Reading an antibody interface on an S24/S26 family peptidase

The surface this antibody covers combines charged and aromatic side chains on beta strands, a short helix, and loops that offer a pair of leucines, a tryptophan and a terminal lysine. It belongs to an S24/S26 family peptidase from a Candidatus Saccharibacteria bacterium. Every structure and binding change here is a computer prediction, with nothing measured in the laboratory.

Target sequence: MKSQRFSGLPKKAKEAHIFIVRRVVGRSMYPKLSPGQILLASPLFKRLRPGQVVIVNHHGKEKVKRIERIEKGHIFVVGDNLLASTDSRHFGWLRQADVVARVYWPKLTK

Starting antibody Fv: VH: QVQLQESGPGLVKPSQTLSLTCSFSGFSSSLFSMDFGWIRQPSGKGLEWLAHIGFFDSKKYNPSLKSRLTISKDTSKNQVSLKITSVTAADTAVYFCARIDFVRLSIGDWGQGTLVTVSS VL: DIQMTQSTSSLSASVGDRVTITCRASQDISIYLSWYQQKPGKAVKLLIYYARKLQSGVPSRFSGSGSGTDYTLTISSLQQEDFATYFCLQSYDDPLTFGQGTKLEIK

Folding the sequences together gives this model.
Amino acid sequence: MKSQRFSGLPKKAKEAHIFIVRRVVGRSMYPKLSPGQILLASPLFKRLRPGQVVIVNHHGKEKVKRIERIEKGHIFVVGDNLLASTDSRHFGWLRQADVVARVYWPKLTK
Amino acid sequence: QVQLQESGPGLVKPSQTLSLTCSFSGFSSSLFSMDFGWIRQPSGKGLEWLAHIGFFDSKKYNPSLKSRLTISKDTSKNQVSLKITSVTAADTAVYFCARIDFVRLSIGDWGQGTLVTVSS
Amino acid sequence: DIQMTQSTSSLSASVGDRVTITCRASQDISIYLSWYQQKPGKAVKLLIYYARKLQSGVPSRFSGSGSGTDYTLTISSLQQEDFATYFCLQSYDDPLTFGQGTKLEIK
């Protein structure tokens, strides 16, 4: 039997080797993400699914949003704070290529 | 003025396929942020969502009915259609066409409804 | 599935009354709630979305409130044309589900 080198680590840590750190600006994901809060995200994501939180590039600006729908290479993103978020409800569908990173921490279930 | 108009058979015999068509018009905004679909209301009972179809042809069905439902769209004719196979008396209802609005995350427009009776 | 409950099926009131209709979700729906008016012979009409935002063209006597699982539609001064059945809808998760409806009858 092969022993695991890092048996005390979660299996997901073995899959996500590169993380980027971002600071939340604005209240579009409030209360689950507060202004000034730190995110850990990775540009090395495999498959996007509805319900995941992502950092997207929209007109040269990074925005943190939740994926509401994925259709044929397009994503529709919505902030958890429906009344405070500017998102796909305002600027329409994004392409999956506009996703900078998937947020892995904190854990953000819908 | 947004317009949704249902067309249906009125009467269908048990075990047959119920076919419905909805014509939609009057939309000045992008269809990208809209789904079109079907809701039914049996007499004296609550509303039940059946299915909807998106701009990119993604389809969502009520899981309790999914094996009997087929939704389709013809964008060149501004029409959405629903088929329900193997109908029974439980499928007797008023059937509404509906526009689901992603901007408001709600049903923005409803048709007037069309009664379908399943009877021998 | 998310169940939506409107505990009152029928409500009688007079013109000028303040009327409150409630809707409860079986789980937190994060203001993914809308209110609808159904009148005989007319298309169903959207009144309120995001639990509290008034749809364009809806009279200001209609208002909505709530969060989490508990939501309320209020008519501040009932008018003759407000005789109708009122439904809530959750759009938080599939399948879309409705409350059973509350029929508002004029005394």
């Amino acid at each position: 039997m092969k022993s695991q080198r890092f048996s005390g680590l979660p299996k997901k840590a073995k899959e996500a080797h590169i993380f980027i750190v971002r600071r939340v600006v604005g209240r579009s994901m409030y209360p689950k993400l507060s202004p000034g809060q730190i995110l850990l995200a990775s540009p090395l994501f495999k498959r996007l699914r509805p319900g995941q939180v992502v950092i997207v590039n929209h007109h040269g600006k990074e925005k943190v949003k939740r994926i509401e729908r994925i259709e044929k290479g397009h994503i529709f993103v919505v902030g958890d704070n429906l009344l405070a978020s500017t998102d796909s409800r305002h600027f329409g569908w994004l392409r999956q290529a506009d996703v900078v990173a998937r947020v892995y921490w904190p854990k953000l279930t819908k | 003025q947004v317009q949704l108009q249902e067309s249906g058979p009125g009467l269908v015999k048990p075990s047959q396929t119920l076919s419905l068509t909805c014509s939609f018009s009057g939309f000045s905004s992008s269809l990208f942020s809209m789904d079109f679909g079907w809701i039914r209301q049996p007499s004296g009972k609550g509303l039940e969502w059946l299915a909807h179809i998106g701009f990119f042809d993604s389809k969502k069905y009520n899981p309790s009915l999914k094996s009997r439902l087929t939704i389709s769209k013809d964008t060149s004719k501004n029409q959405v259609s629903l088929k329900i196979t193997s109908v029974t008396a439980a499928d007797t209802a008023v059937y509404f066409c509906a526009r689901i609005d992603f901007v408001r995350l709600s049903i923005g427009d409803w048709g007037q409804g069309t009664l379908v009776t399943v009877s021998s | 599935d998310i169940q939506m409950t409107q505990s009152t099926s029928s409500l009688s009131a007079s013109v000028g009354d303040r009327v409150t209709i409630t809707c409860r979700a079986s789980q937190d729906i994060s203001i993914y709630l809308s209110w609808y008016q159904q009148k005989p012979g007319k298309a169903v009409k959207l009144l309120i979305y995001y639990a509290r935002k008034l749809q364009s063209g809806v009279p200001s006597r209609f208002s909505g409130s709530g969060s989490g699982t508990d939501y309320t539609l209020t008519i501040s001064s009932l008018q003759q044309e407000d005789f109708a059945t009122y439904f809530c809808l959750q759009s938080y998760d599939d399948p879309l589900t409705f409350g059973q409806g509350t029929k508002l009858e004029i005394k």

Numbering is sequential along each chain. Antibody residues are marked heavy-chain or light-chain, and each round mutates the parent, the best design so far.

Q: In round 1, light-chain Tyr50 rests on target Leu83 and hydrogen-bonds to target Arg89, while light-chain Arg52 also contacts Leu83. What do Tyr50Trp and Arg52Tyr do?

A: The pair is predicted to be neutral, so the parent stays. The antibody shifts, light-chain Trp50 settles on target Leu82, and light-chain Tyr52 finds no lasting partner. New heavy-chain packing on target Phe76 may offset the contacts lost.

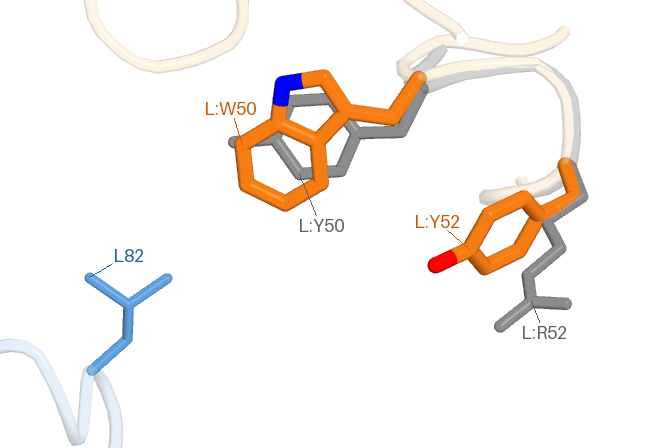
Light-chain Tyr50Trp and Arg52Tyr near target Leu82, with the old binder laid onto the new pose, old side chains gray, new ones orange and target residues blue. In every panel, a dashed line is a polar contact in that particular model; the text goes by what most predictions agree on, which may be fewer bonds.

Q: Light-chain Lys53 lies against target Leu83. How does Lys53Ser fare in round 2?

A: It is predicted to bind far worse and is dropped. No reliable pose emerges. Lysine's long carbon stem may cover the leucine as serine cannot, though that contact alone hardly explains so large a loss.

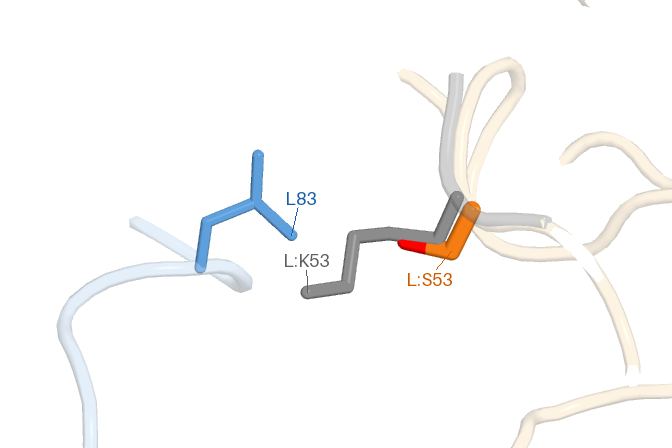
Light-chain Lys53Ser with target Leu83.

Q: Heavy-chain Phe102, in CDR-H3, packs against target Arg69 and Phe76. What follows from Phe102Leu in round 3?

A: Predicted affinity increases, and this becomes the parent. The leucine keeps Phe76 but releases Arg69. Heavy-chain Phe56 gains a backbone hydrogen bond to target Glu71, and heavy-chain Val103 meets target Arg89, while heavy-chain Ser58 loses its hydrogen bonds. A smaller hydrophobic side chain may let the neighboring loops seat better.

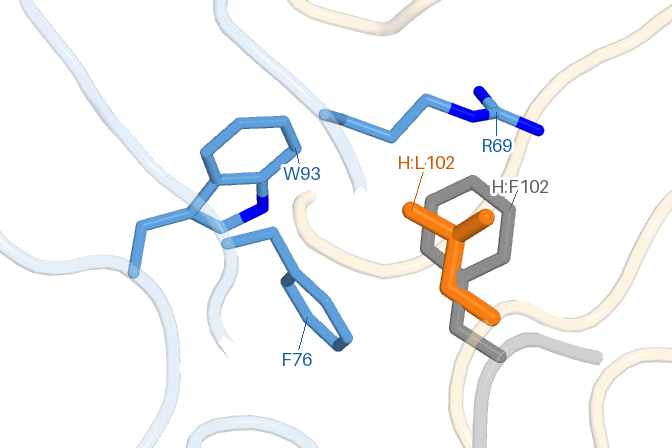
Heavy-chain Phe102Leu among target Arg69, Phe76 and Trp93.

Q: Light-chain Ile31 touches target Leu82 and Leu83, and light-chain Tyr32 touches Leu82. What happens with Ile31Val and Tyr32Leu in round 4?

A: The modelled interface deteriorates sharply, and both are discarded. Light-chain Leu32 still meets Leu82, but light-chain Val31 only grazes it and leaves Leu83. Thinner coverage of the leucines is a plausible cause, though the two mutations cannot be judged separately.

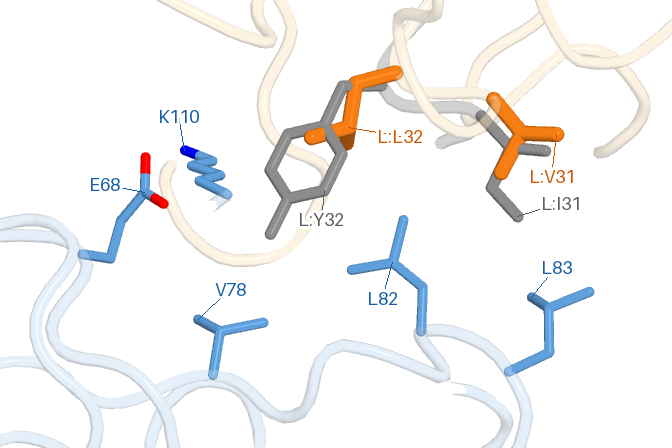
Light-chain Ile31Val and Tyr32Leu near target Leu82 and Leu83.

Q: Heavy-chain Ser58 now sits against target Glu71. What is the effect of Ser58Thr in round 5?

A: Predicted affinity holds about level, and serine stays. Threonine hydrogen-bonds to Glu71 through both backbone and side chain. Such bonds may do little more than replace bonds to water.

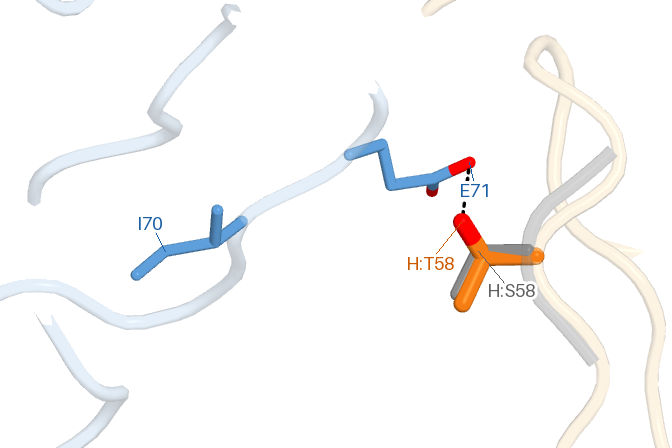
Heavy-chain Ser58Thr beside target Ile70 and Glu71.

Q: Round 6 removes just the hydroxyl from light-chain Tyr32, whose contact is target Leu82. How does Tyr32Phe compare with the parent?

A: It is predicted to bind much worse and is rejected. Phenylalanine still packs on Leu82, so the contacts do not explain the drop. The hydroxyl seems to matter, perhaps by supporting the loop's shape or its contact with water.

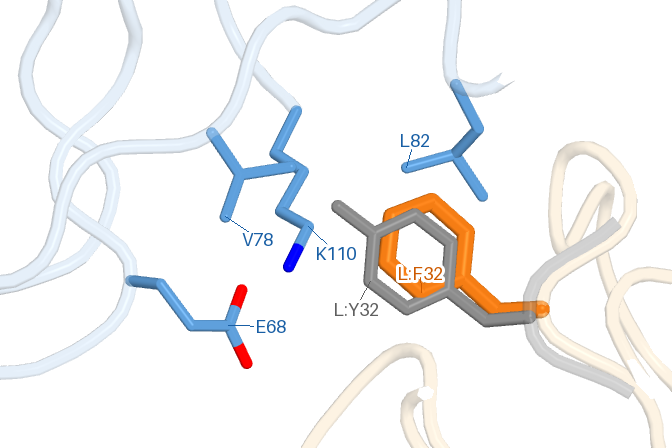
Light-chain Tyr32Phe with target Glu68, Val78, Leu82 and Lys110.

Q: Heavy-chain Asp35 forms a salt bridge with target Arg69, close to the like-charged target Glu71. What if round 7 combines heavy-chain Asp35Tyr with light-chain Tyr32Asp, at the Leu82 contact?

A: The pair is predicted to be strongly deleterious, and the parent stands. The model finds no convincing pose. One mutation removes a salt bridge and the other puts a charge where a ring met leucine, so either could be responsible.

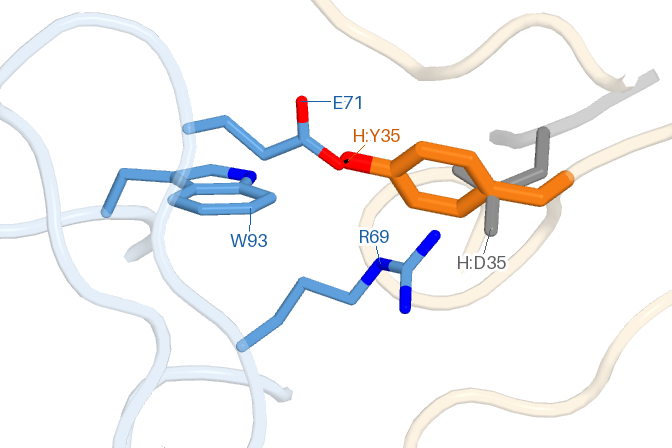
Heavy-chain Asp35Tyr with target Arg69, Glu71 and Trp93.

Q: Heavy-chain Ser33 only brushes target Phe76 and Trp93, and heavy-chain Lys60 has no consistent contact. What comes of Ser33Tyr and Lys60Tyr in round 8?

A: The modelled interface improves, and both are carried forward. Heavy-chain Tyr33 packs against target Phe76, Arg89 and Gly92 and hydrogen-bonds to the Gly92 backbone. Heavy-chain Tyr60 lies on target Arg69 and Glu71, hydrogen-bonding to the latter. Tyrosine likely suits these mixed patches by offering both a flat ring and a polar tip, though the credit cannot be divided.

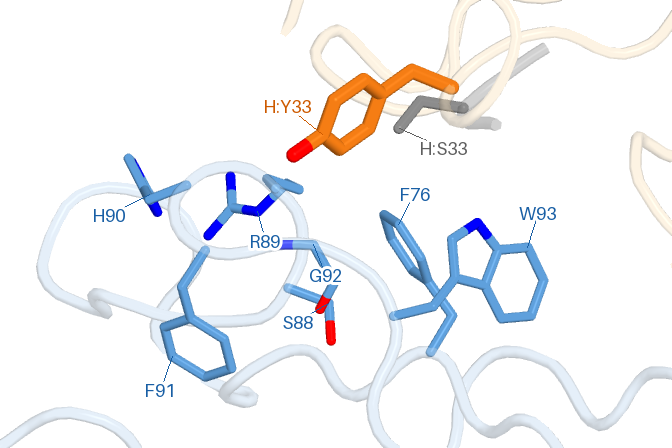
Heavy-chain Ser33Tyr near target Phe76, Arg89, Gly92 and Trp93.

Q: Heavy-chain Asp57 skims target Glu71 and Lys72, while heavy-chain Tyr60 engages target Arg69 and Glu71. How do Asp57Tyr and Tyr60Glu perform in round 9?

A: Predicted affinity decreases steeply, and neither is kept. Heavy-chain Tyr57 remains peripheral, heavy-chain Glu60 scarcely reaches Arg69, and heavy-chain Tyr33 loses packing on target Phe76 and Arg89. Trading a ring for an acid near Glu71 may contribute.

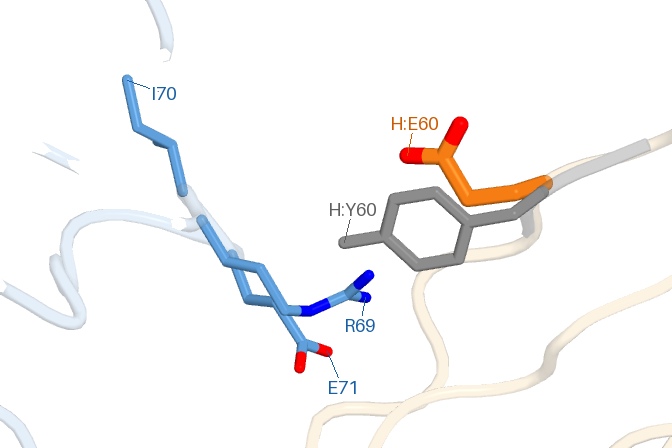
Heavy-chain Tyr60Glu with target Arg69, Ile70 and Glu71.

Q: Heavy-chain Phe32 packs on target Trp93 and bonds to it through its backbone, while heavy-chain Val103 now just grazes target Arg89. What do Phe32Pro and Val103Arg bring in round 10?

A: Together they are predicted to stabilize the complex, giving a new parent. Proline keeps the backbone hydrogen bond without the packing, the new arginine hardly touches Arg89, and heavy-chain Leu105 comes to rest on Arg89. These contacts explain little, but proline may stiffen CDR-H1 in a useful shape.

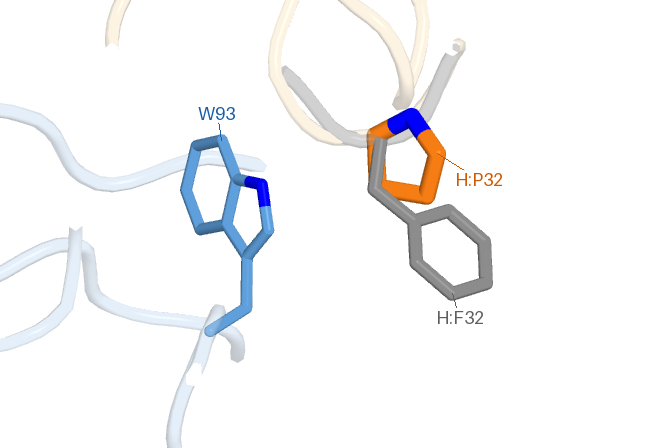
Heavy-chain Phe32Pro beside target Trp93.

Q: Heavy-chain Leu31 has no stable partner, whereas light-chain Tyr92 packs on and hydrogen-bonds to target Lys110. Where do heavy-chain Leu31Asp and light-chain Tyr92Asp lead in round 11?

A: This design is predicted to bind worse and is set aside. Heavy-chain Asp31 makes no steady contact. Light-chain Asp92 gains a salt bridge to Lys110 but gives up the packing, and heavy-chain Leu105 leaves target Arg89. A charge pair may be a poor substitute for a ring here, although Leu31Asp could also matter.

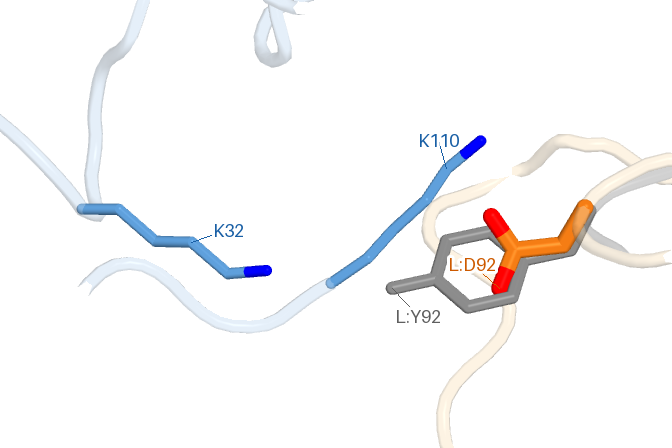
Light-chain Tyr92Asp with target Lys32 and Lys110.

Q: Round 12 returns to light-chain Tyr92 on target Lys110. What does Tyr92Phe do alone?

A: The modelled interface is essentially as good as before, and tyrosine remains. Phenylalanine loses the bond to the lysine's backbone but keeps the packing and its own backbone bond. The ring appears more important than the hydroxyl.

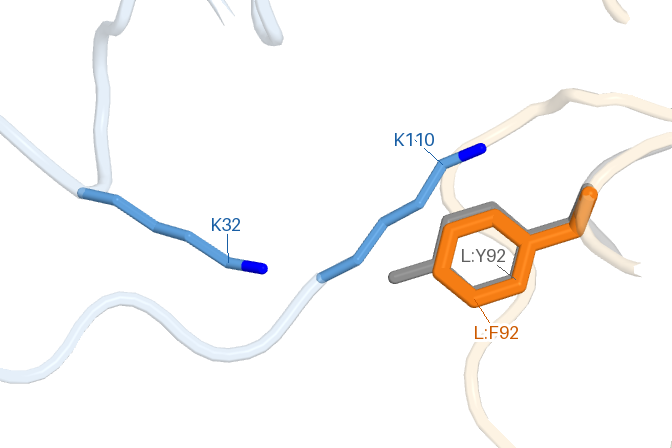
Light-chain Tyr92Phe with target Lys32 and Lys110.

Q: Light-chain Ser91 has no persistent contact with the target. How does Ser91Glu fare in round 13?

A: It is predicted to be neutral and is not adopted. Glutamate barely reaches target Glu68, probably too distant for much repulsion. Heavy-chain His52 loses a hydrogen bond to target Arg69, and heavy-chain Leu105 leaves target Arg89, at little apparent cost.

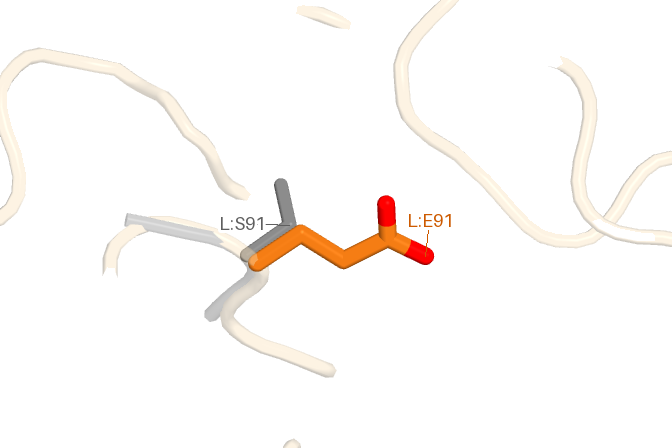
Light-chain Ser91Glu, with no target residue near enough to draw.

Q: Light-chain Tyr50 now spans target Leu82, Leu83 and Arg89, hydrogen-bonding to the arginine, and heavy-chain Asp57 skims target Glu71 and Lys72. What results from light-chain Tyr50Ser with heavy-chain Asp57Ser in round 14?

A: Predicted binding hardly changes, so the parent is retained. Both serines make only glancing contact. Heavy-chain Leu105 picks up Leu82 and heavy-chain Leu102 meets target Trp93, which may compensate for the missing ring.

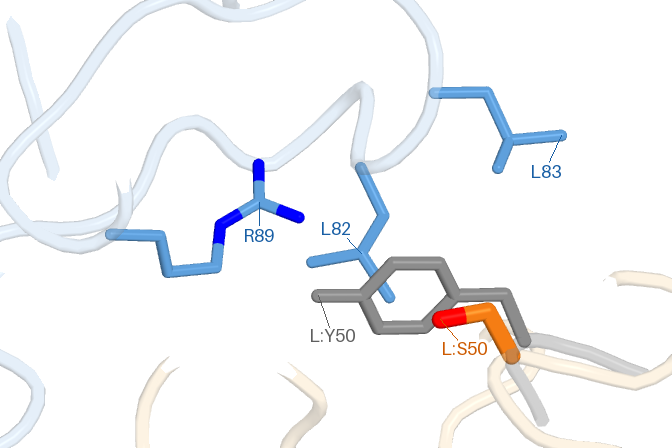
Light-chain Tyr50Ser near target Leu82, Leu83 and Arg89.

Q: Heavy-chain Tyr60 holds target Arg69 and Glu71, and heavy-chain Leu105 rests on target Arg89. What about Tyr60Met with Leu105Tyr in round 15?

A: The combination is predicted to destabilize the complex and is dropped. Heavy-chain Tyr105 adds target Val78 to its contacts, but methionine finds no steady partner and heavy-chain His52 loses its bond to Arg69. As in round 9, losing the tyrosine at position 60 is a plausible but unisolated cause.

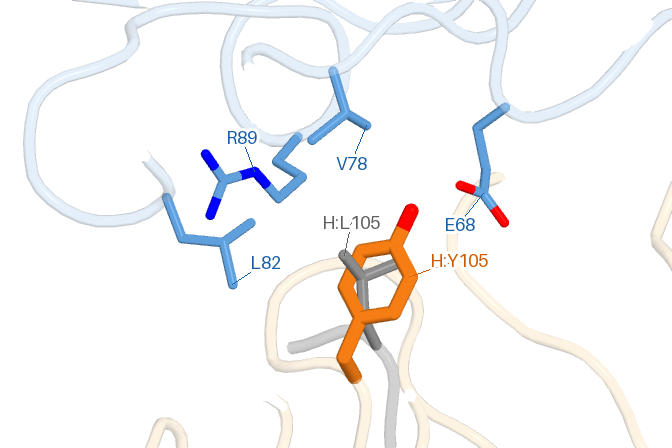
Heavy-chain Leu105Tyr with target Glu68, Val78, Leu82 and Arg89.

Q: Heavy-chain Phe56 packs against target Glu71, Lys72, His74 and Trp93, with backbone bonds to the first two, while heavy-chain Arg103 grazes target Arg89. What do Phe56Trp and Arg103Tyr do in round 16?

A: Predicted affinity decreases, and the parent stays. Tryptophan keeps the packing but loses the bond to Lys72. Heavy-chain Tyr103 lands on Arg89, while heavy-chain Tyr33 loses both that residue and its bond to target Gly92. The new rings may displace better contacts than they add.

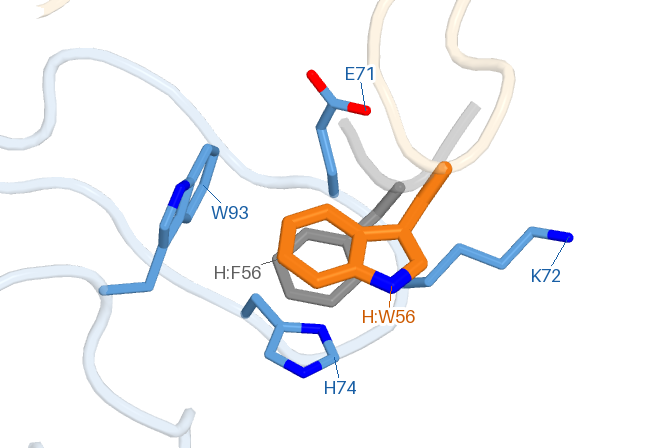
Heavy-chain Phe56Trp among target Glu71, Lys72, His74 and Trp93.

The best design overall comes from round 10 and carries heavy-chain Phe32Pro, Ser33Tyr, Lys60Tyr, Phe102Leu and Val103Arg. It is predicted to bind far better than the start, with a confidently modelled interface.

Final sequence: VH: QVQLQESGPGLVKPSQTLSLTCSFSGFSSSLPYMDFGWIRQPSGKGLEWLAHIGFFDSKYYNPSLKSRLTISKDTSKNQVSLKITSVTAADTAVYFCARIDLRRLSIGDWGQGTLVTVSS VL: DIQMTQSTSSLSASVGDRVTITCRASQDISIYLSWYQQKPGKAVKLLIYYARKLQSGVPSRFSGSGSGTDYTLTISSLQQEDFATYFCLQSYDDPLTFGQGTKLEIK

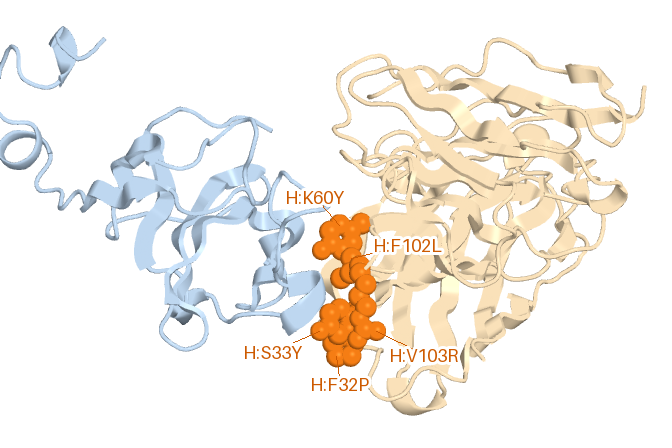
The final complex, with the target pale blue, the antibody pale orange and side chains that differ from the start as orange spheres.

On the target's strands and helix, the predictions favor heavy-chain tyrosines at 33, against Phe76, Arg89 and Gly92, and at 60, across Arg69 and Glu71. Leucine is preferred to phenylalanine at heavy-chain 102. The favored design also keeps heavy-chain Asp35 paired with target Arg69 and heavy-chain Phe56 by target His74 and Trp93, and includes the heavy-chain Pro32 and Arg103 pair.

Around target Leu82 and Leu83, the predictions favor keeping light-chain Ile31 and especially Tyr32 and Lys53, while light-chain 50 looks tolerant. Target Lys110 appears to suit an aromatic ring at light-chain 92. The changes to avoid are shortening light-chain Lys53, removing the light-chain Tyr32 hydroxyl and, on the evidence of paired mutations, trading interface rings for acids or crowding the heavy-chain loops with further large rings.